The starting design is a 115-residue nanobody (VHH) modelled against a largely helical site on an HD-GYP domain-containing protein from unclassified Acidobacteriota. All structures and binding effects described here are computed, and none is measured.

Target sequence, possibly a single domain of the protein: MVPGADPEAVADEQRRAHQLRVVVDLTCAVLRQGRLRRAEAEELVAATRRRALELFPGKEDVFDLVLAPRFARLLEEFVRPRDGARVLPFRRR

Starting binder sequence: QLQLVESGGGLVQAGGSMRLSCAASRNVPFDYMGWHRQAPGKQRELVAKIFGGYIDYADSVKGRFTISRDNTKNTVYLQMNSLKVEDTAVYYCAAASLEYFQSYWGQGTQVTVSS

Structure prediction before any mutation:
């Protein structure tokens, strides 16, 4: 099916893309606050992944290429490692 | 329909250099641009990527390969120096856009490194 031929399918895709952008932005903002424990932050990222794939089934590669690395970097920068595996945050970009 | 077109592959002697280019057929802002490769009998693996202003490399190519892009031309490059026989593979350009939640892959270009 060529999506460009159905205006309703295009509008639906745009709505889902907007919803995903909102969810991703909120997740990033919460992670940047630095107020979550590691387990809580990881759970938030997992929930974000599940939501992204509900909105866009079969697009695991887009999430894994673009969003997963973004979240991993935020976890490293703003969320402390789990207890007992303490290593200084020494990474630079 | 957006297409990624790779160029620059071919045959090169070990120790040599080669530059790959990948151009998008339309000017779309990508959140990810990168190079992957697949050697015979192996799984496709990441080589180098640019995302969110960050650059990352596979350990096997660090110090030898350099990824760059020209934002005005929506083009990404891979400069490959000190090539080894192990670098022989089909190299694929990949890009992704969060605006459309879509990935795009080029057709691949063969790089063959002879000893």
């Amino acid at each position: 099916m060529v999506p460009g031929a159905d205006p309703e399918a295009v509008a639906d895709e745009q709505r889902r893309a907007h919803q995903l952008r909102v969810v991703v932005d909120l997740t990033c903002a919460v992670l940047r606050q630095g107020r979550l424990r590691r387990a809580e932050a990881e759970e938030l990222v997992a929930a974000t992944r599940r939501r992204a794939l509900e909105l866009f089934p079969g697009k695991e590669d887009v999430f894994d290429l673009v969003l997963a690395p973004r979240f991993a970097r935020l976890l490293e920068e703003f969320v402390r490692p789990r207890d007992g595996a303490r290593v200084l945050p020494f990474r630079r970009r | 329909q957006l297409q990624l077109v790779e160029s620059g592959g071919g045959l090169v002697q070990a120790g040599g250099s080669m530059r790959l280019s990948c151009a998008a057929s339309r000017n779309v802002p990508f959140d990810y641009m990168g190079w992957h490769r697949q050697a015979p009998g192996k799984q496709r693996e990441l080589v180098a990527k640019i995302f969110g202003g960050y650059i990352d490399y596979a350990d096997s190519v660090k110090g030898r390969f350099t990824i760059s892009r020209d934002n005005t031309k929506n083009t990404v490059y891979l400069q490959m120096n000190s090539l080894k026989v192990e670098d022989t593979a089909v190299y694929y350009c990949a890009a992704a856009s969060l605006e459309y939640f879509q990935s795009y892959w080029g057709q691949g270009t063969q790089v063959t490194v002879s000893s």

Residues are numbered sequentially along each chain, without an antibody numbering scheme. In the binder's CDR3, Phe101 lies among target Leu20, Phe56, Lys59, Val62 and Phe63, while Leu98 rests on target Val66 and Leu67. Binder Gln102 and Ser103 form hydrogen bonds to target Lys59 and Asp61, respectively. From CDR1, Tyr32 meets target Leu65. From CDR2, Phe51 lies against target Pro69 and Arg73, and Tyr54 also contacts that arginine. Every edit is made in the binder, and each round is compared with the working design, the best one up to that point.

## Round 1: position 32

For the p.Tyr32Ile variant, binding to the target is predicted to deteriorate sharply. Tyr32 rests on target Leu65, whereas the isoleucine variant cannot be placed reliably on the target. A shorter, β-branched side chain may be a poor substitute for the broad ring. The starting design is retained.

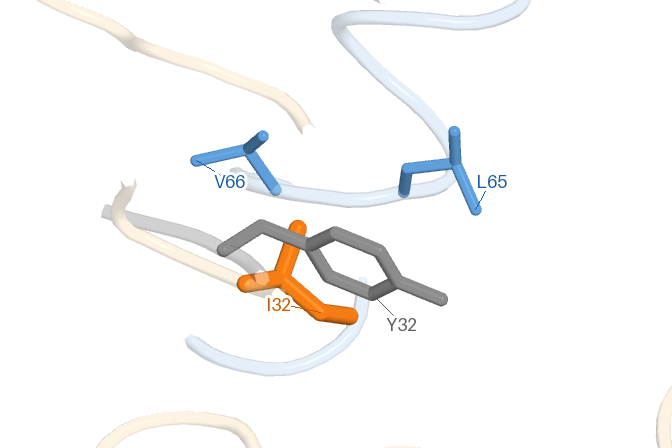
The p.Tyr32Ile edit, with the old side chain in gray, the new one in orange, and target Leu65 and Val66 in blue. Here and below, any dashes link polar atoms that lie close in one sampled model; only those that persist from model to model count as bonds in the text.

## Round 2: position 54

Consider p.Tyr54Phe. Relative to the working design, predicted affinity is neither appreciably raised nor lowered. Tyrosine lies against target Arg73, which phenylalanine only grazes. The hydroxyl therefore seems to contribute little in this setting, and the edit is not adopted.

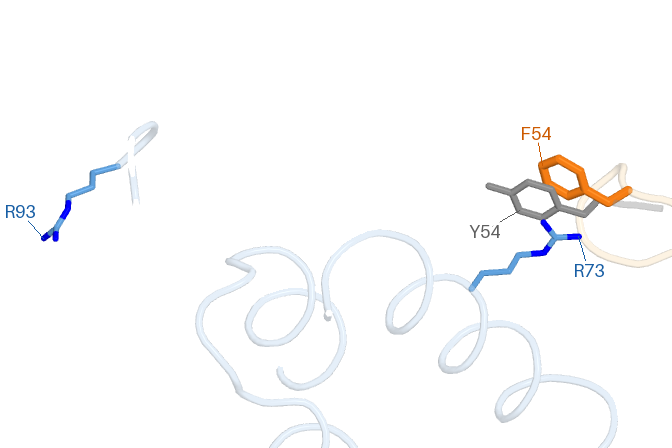
The p.Tyr54Phe edit with target Arg73 and Arg93.

## Round 3: positions 101 and 103

Variant p.Phe101Val + p.Ser103Met gives approximate parity in predicted affinity. Val101 loses target Leu20, Val62 and Phe63, but keeps Phe56 and Lys59 and adds a backbone hydrogen bond to the latter. Met103 trades the hydrogen bond to target Asp61 for contact with Leu65.

The binder also shifts: its Asp31 forms a salt bridge with target Arg21, its Phe51 reaches target Arg70, and its Leu98 leaves target Val66. These gains and losses may cancel. Neither edit is kept.

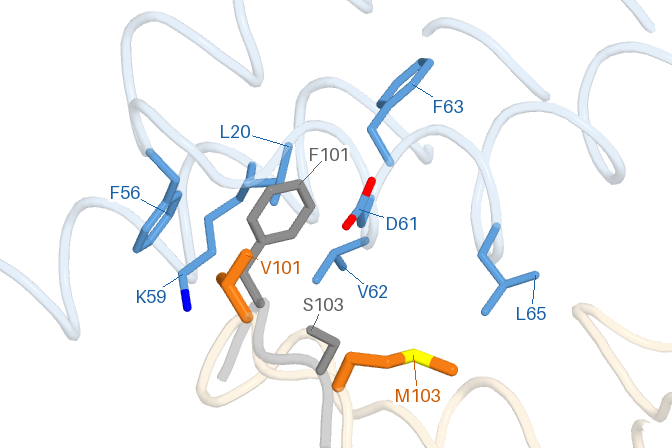
The p.Phe101Val + p.Ser103Met edits with target Leu20, Phe56, Lys59, Asp61, Val62, Phe63 and Leu65.

## Round 4: positions 97 and 101

For the p.Ser97Trp + p.Phe101Val variant, predicted binding persists essentially unchanged. Ser97 only brushes target Val62, and tryptophan finds no lasting partner. Val101 retains target Phe56, Lys59 and Val62 but gives up Leu20 and Phe63. Its backbone hydrogen bond to Lys59, with a new contact between binder Asp31 and target Val66, may compensate. The pair is not adopted.

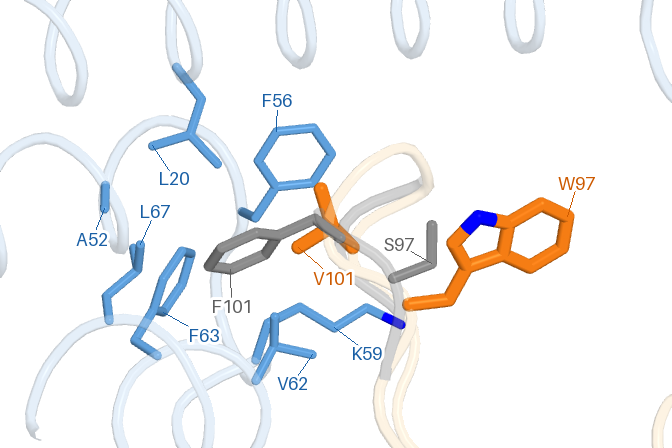
The p.Ser97Trp + p.Phe101Val edits with target residues including Leu20, Phe56, Lys59, Val62 and Phe63.

## Round 5: position 103

Consider p.Ser103Met alone. Relative to the working design, computed affinity is lowered. Methionine again replaces the hydrogen bond to target Asp61 with packing against Leu65, and the binder moves. Its Tyr32 loses target Leu65, and its Phe51 leaves target Pro69 for Val66 and Arg70.

The long nonpolar chain appears to disturb the original fit, and the comparison with round 3 suggests that Val101 offsets this cost. The edit is discarded.

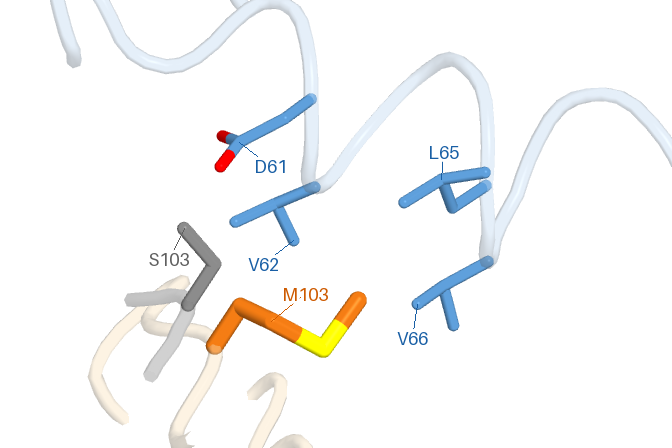
The p.Ser103Met edit with target Asp61, Val62, Leu65 and Val66.

## Round 6: positions 97 and 102

Variant p.Ser97Thr + p.Gln102Arg gives a predicted affinity gain. Thr97, like serine, makes only marginal contact with target Val62. Arg102 gives up glutamine's hydrogen bond to target Lys59, instead touching Val2 and forming a salt bridge with Glu13. The reach and positive charge of arginine offer a plausible explanation, although neither edit is tested alone. Both enter the working design.

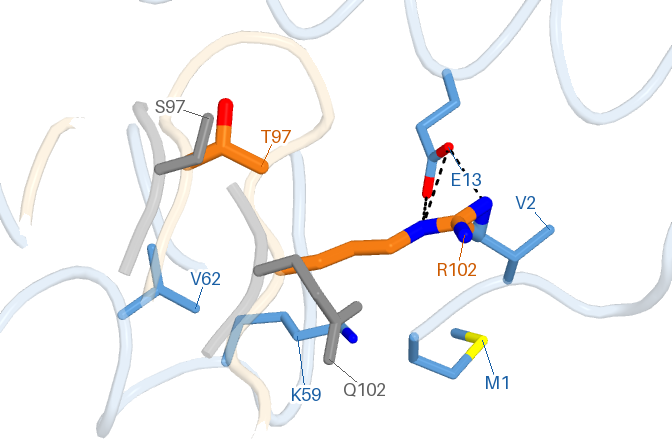
The p.Ser97Thr + p.Gln102Arg edits with target Met1, Val2, Glu13, Lys59 and Val62.

## Round 7: positions 54 and 102

For the p.Tyr54Ala + p.Arg102Asn variant, binding is expected to deteriorate. Ala54 lacks the ring that meets target Arg73. Asn102 hydrogen-bonds to target Lys59 but loses Val2 and the Glu13 salt bridge, while binder Phe51 exchanges target Pro69 for Val66. The missing ring, the missing charge or both could be responsible, and the working design stands.

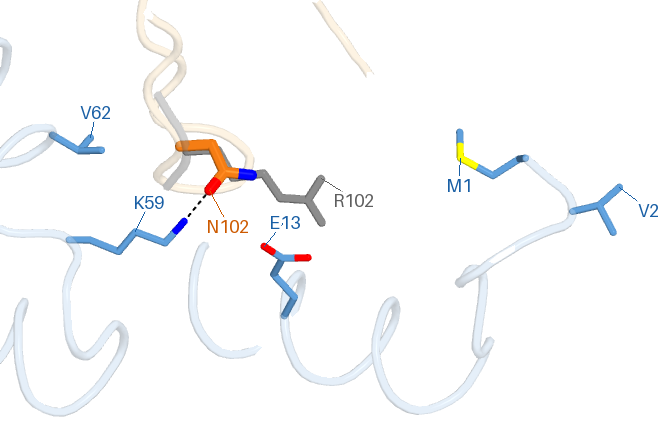
The p.Arg102Asn edit with target Met1, Val2, Glu13, Lys59 and Val62.

## Round 8: positions 51 and 103

Consider p.Phe51Leu + p.Ser103Tyr. Predicted affinity falls far below that of the working design. The edits remove the aromatic ring on target Pro69 and put a bulky residue in place of the serine bonded to target Asp61. No dependable binding geometry emerges, so the cause cannot be traced to either site. Both edits are dropped.

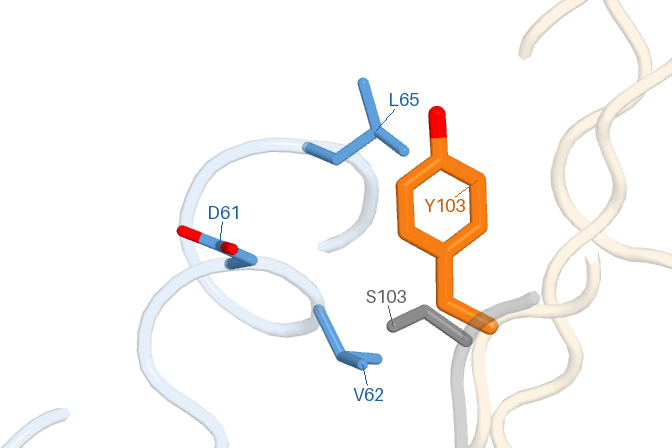
The p.Ser103Tyr edit with target Asp61, Val62 and Leu65.

## Round 9: positions 54 and 101

Variant p.Tyr54Phe + p.Phe101Leu gives a predicted affinity loss. Phe54 still meets target Arg73. Leu101 keeps target Leu20, Lys59 and Val62 but loses Phe56, Phe63 and Leu67, all touched by Phe101 in the working design. Binder Leu98 swaps target Val66 for Val24, binder Tyr100 gains target Ala17 and Phe56, and binder Ser103 loses its bond to target Asp61.

Because p.Tyr54Phe is about neutral in the starting design, the rearranged CDR3 is the likelier cause. Neither edit is retained.

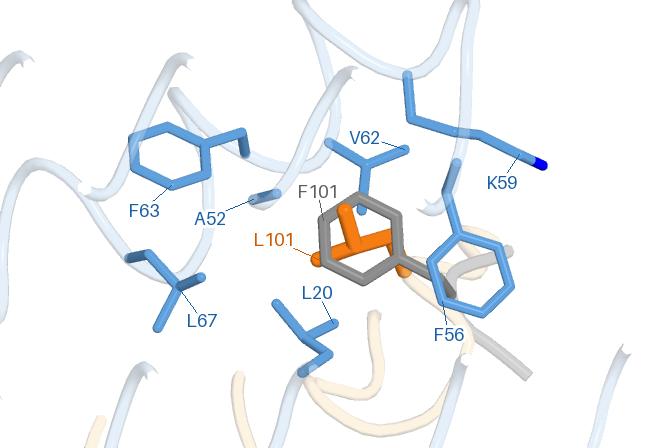
The p.Phe101Leu edit with target residues including Leu20, Phe56, Lys59, Val62, Phe63 and Leu67.

## Round 10: positions 49 and 103

For the p.Lys49Trp + p.Ser103Met variant, modelled binding deteriorates severely. Beforehand, Lys49 skims target Pro69 and Ser103 bonds to target Asp61; afterwards, the binder's placement is too uncertain to assign contacts. Methionine is already unfavorable alone in round 5, and a bulky indole at position 49 may add to the difficulty. The pair is rejected.

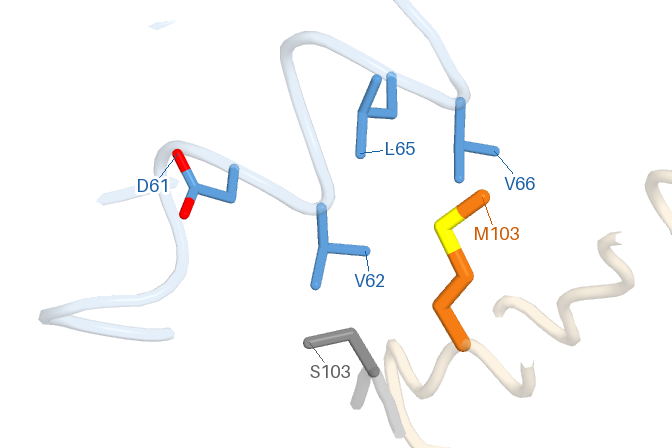
The p.Ser103Met edit alongside target Asp61, Val62, Leu65 and Val66.

## Round 11: positions 100 and 101

Consider p.Tyr100Asn + p.Phe101Gln. Relative to the working design, predicted affinity is lowered. Tyr100 lies against target Glu13 and Gln14, whereas asparagine scarcely reaches Glu13. Gln101 keeps target Phe56 and Lys59 and adds a backbone hydrogen bond to Lys59, but loses Leu20, Val62, Phe63 and Leu67.

Valine makes the same contacts in round 3 without a net penalty, so glutamine's polarity or the loss of Tyr100 may matter here. Neither edit is kept.

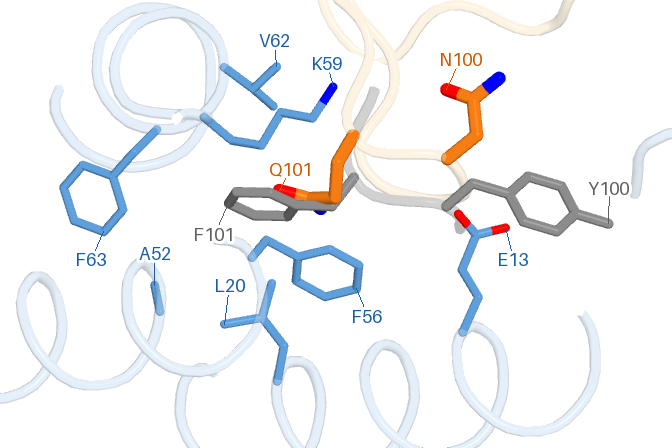
The p.Tyr100Asn + p.Phe101Gln edits with target residues including Glu13, Leu20, Phe56, Lys59, Val62 and Phe63.

## Round 12: position 101

Variant p.Phe101Glu gives a large predicted affinity loss. Phenylalanine occupies a mostly hydrophobic pocket formed by target Leu20, Phe56, Lys59, Val62, Phe63 and Leu67, and with glutamate no credible complex is obtained. Burying a carboxylate there probably costs more than the nearby lysine can repay. Phe101 stays.

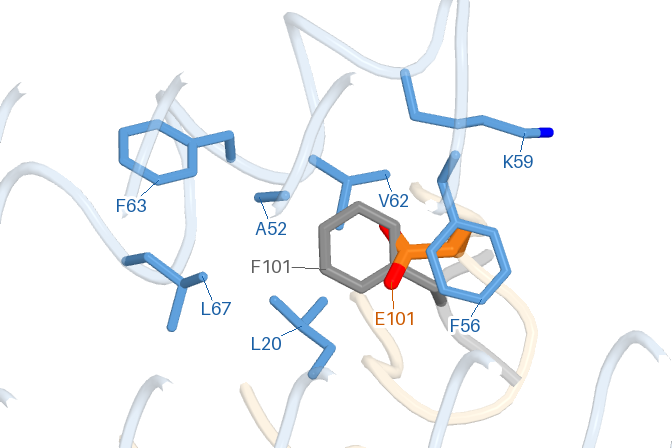
The p.Phe101Glu edit with target Leu20, Ala52, Phe56, Lys59, Val62, Phe63 and Leu67.

## Round 13: position 103

For the p.Ser103His variant, binding is predicted to deteriorate greatly. Serine's small hydroxyl-bearing side chain bonds to target Asp61, whereas the histidine variant has no well-defined placement. Since histidine can also donate a hydrogen bond, size or geometry seems to be the constraint, in keeping with the methionine and tyrosine variants. Ser103 is retained.

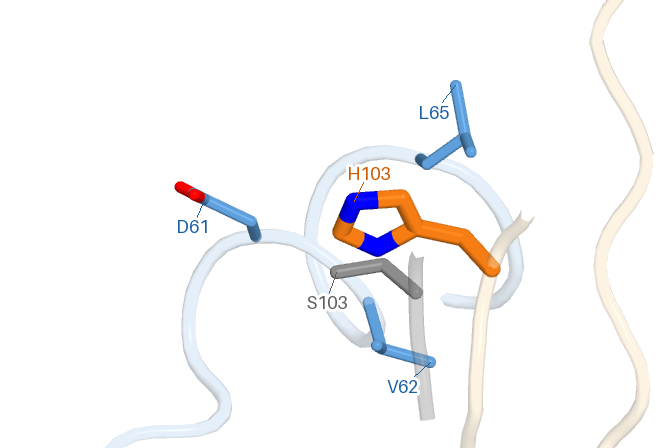
The p.Ser103His edit with target Asp61, Val62 and Leu65.

## Round 14: position 52

Consider p.Gly52Asp. Relative to the working design, computed affinity is raised. Glycine has no persistent contact with the target, while aspartate forms a salt bridge with target Arg70. Binder Trp105 also comes to rest on target Leu65. An acidic side chain appears to suit the arginine-bearing surface opposite CDR2, and it is added at a previously unused position. The edit is carried forward.

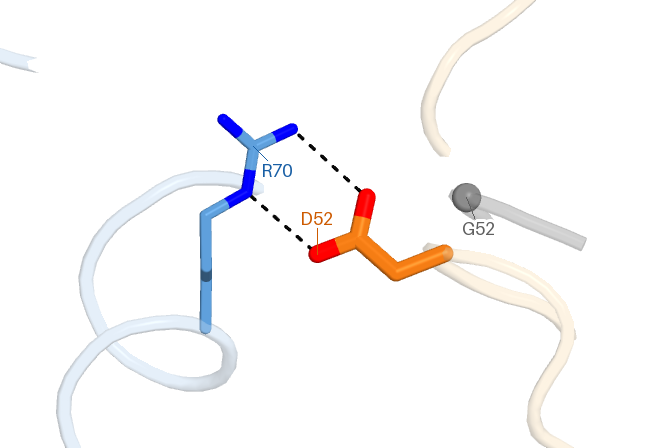
The p.Gly52Asp edit with target Arg70.

## Round 15: positions 56 and 102

Variant p.Asp56Asn + p.Arg102Glu leaves predicted affinity near parity. Neutralizing binder Asp56 removes a salt bridge with target Arg73. In the current model, Arg102 touches target Met1 and sits near the similarly charged Lys59; Glu102 pairs with that lysine but approaches the acidic target Glu13. Binder Trp105 loses target Leu65.

With target charges of both signs nearby, either charge at position 102 probably involves a compromise. The edits are not adopted.

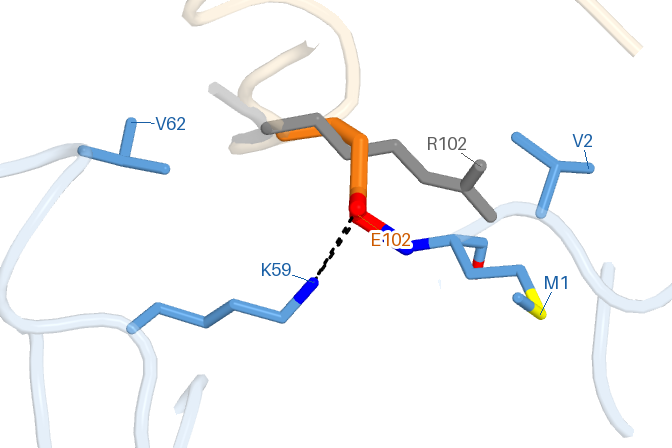
The p.Arg102Glu edit with target Met1, Val2, Lys59 and Val62.

## Round 16: position 32

For the p.Tyr32Val variant, binding is expected to weaken. Valine keeps target Leu65 and adds Val66. Binder Lys49 and Phe51 gain target Pro69 and Arg73, respectively, and binder Tyr54 hydrogen-bonds to target Glu77, while binder Phe101 loses target Leu67.

These contacts do not readily explain the decline. Together with round 1, the result suggests a preference for tyrosine over β-branched aliphatic residues, and Tyr32 remains.

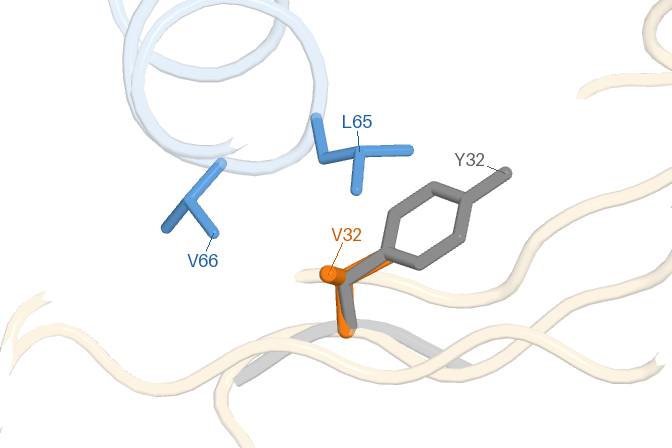
The p.Tyr32Val edit with target Leu65 and Val66.

## Round 17: positions 54 and 98

Consider p.Tyr54Leu + p.Leu98Tyr. Relative to the working design, modelled affinity is lowered. Leu54 maintains contact with target Arg73, as Tyr98 does with target Val66 and Leu67. Binder Phe51 adds target Val66 and Arg70, and binder Trp105 hydrogen-bonds to target Asp61.

The contacts alone leave the loss unexplained. Possible costs are the absence of a ring beside the arginine and the presence of a hydroxyl near a nonpolar surface. Both edits are discarded.

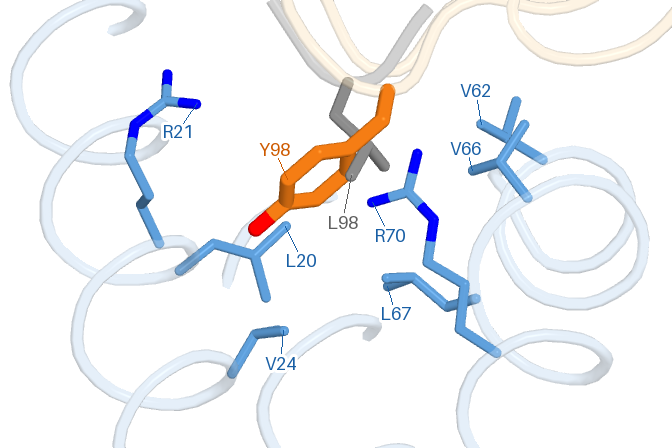
The p.Leu98Tyr edit with target residues including Leu20, Arg21, Val24, Val66 and Leu67.

## Round 18: positions 98 and 100

Variant p.Leu98Phe + p.Tyr100Pro gives a predicted affinity gain. Phe98 keeps target Val66 and Leu67 and extends to Leu20 and Arg21. Position 100 is peripheral here, with tyrosine grazing target Met1 and Phe56 and proline grazing Glu13. Binder Glu99 gains a salt bridge with target Arg21, and binder Phe101 a backbone hydrogen bond to target Lys59, although binder Trp105 leaves target Leu65.

The phenyl ring may cover the hydrophobic surface more fully, and proline may restrain the loop, but their contributions are not separated. Both join the working design.

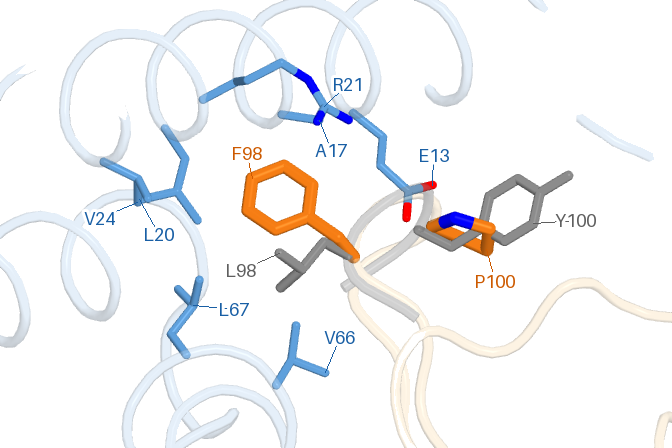
The p.Leu98Phe + p.Tyr100Pro edits with target Glu13, Ala17, Leu20, Arg21, Val24, Val66 and Leu67.

## Round 19: position 98

For the p.Phe98Trp variant, binding is predicted to deteriorate. Tryptophan preserves contact with target Leu20, Arg21 and Leu67, but exchanges Val66 for Val24. The larger indole may fit this patch less closely than a phenyl ring does. Phe98 is retained.

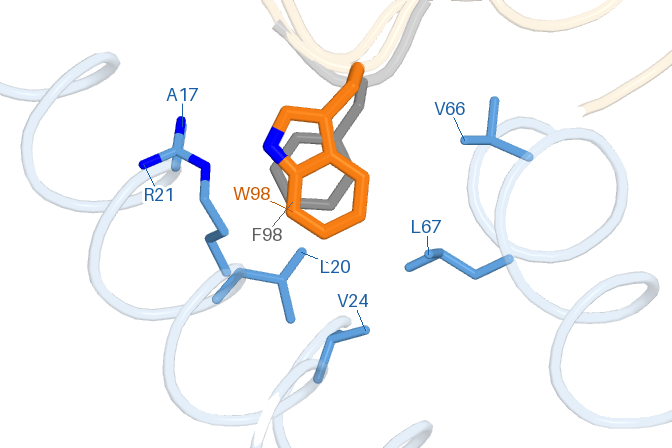
The p.Phe98Trp edit with target Ala17, Leu20, Arg21, Val24, Val66 and Leu67.

## Resulting design and target preferences

The best design overall is that of round 18, carrying p.Gly52Asp + p.Ser97Thr + p.Leu98Phe + p.Tyr100Pro + p.Gln102Arg. Its predicted binding is far better than that of the starting design, and its interface is modelled with confidence.

Final binder sequence: QLQLVESGGGLVQAGGSMRLSCAASRNVPFDYMGWHRQAPGKQRELVAKIFDGYIDYADSVKGRFTISRDNTKNTVYLQMNSLKVEDTAVYYCAAATFEPFRSYWGQGTQVTVSS

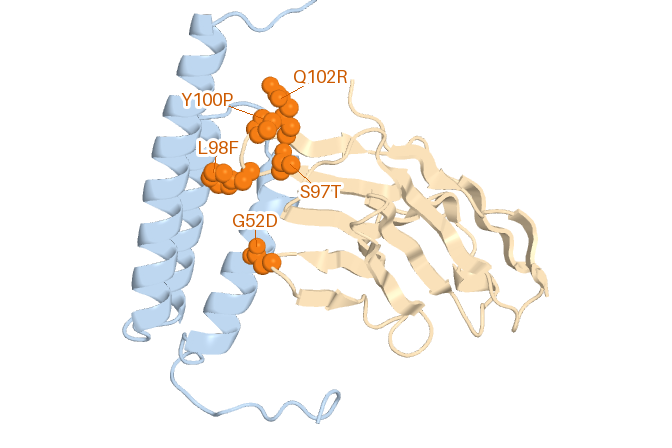
The whole final complex, with the target in pale blue, the binder in pale orange and the side chains that differ from the start as orange spheres.

The predictions favor a hydrophobic center supplied by CDR3, with Phe98 against target Leu20, Arg21, Val66 and Leu67, and Phe101 in the pocket around target Phe56 and Phe63. Tryptophan at 98 fares worse, as does a pair of edits placing tyrosine there. At 101, valine is tolerated in two combinations, pairs containing leucine or glutamine lose ground, and glutamate is strongly disfavored.

Around this center, the favored design matches target charges: binder Asp52 pairs with target Arg70, Glu99 with target Arg21, and Arg102 with target Glu13, although target Lys59 makes the charge preference at 102 less clear. It also keeps binder Tyr32 on target Leu65, Phe51 on target Pro69 and Arg73, and Tyr54 on target Arg73, while the small Ser103 hydrogen-bonds to target Asp61. The predictions argue most consistently against β-branched aliphatic residues at binder position 32 and bulky side chains at 103.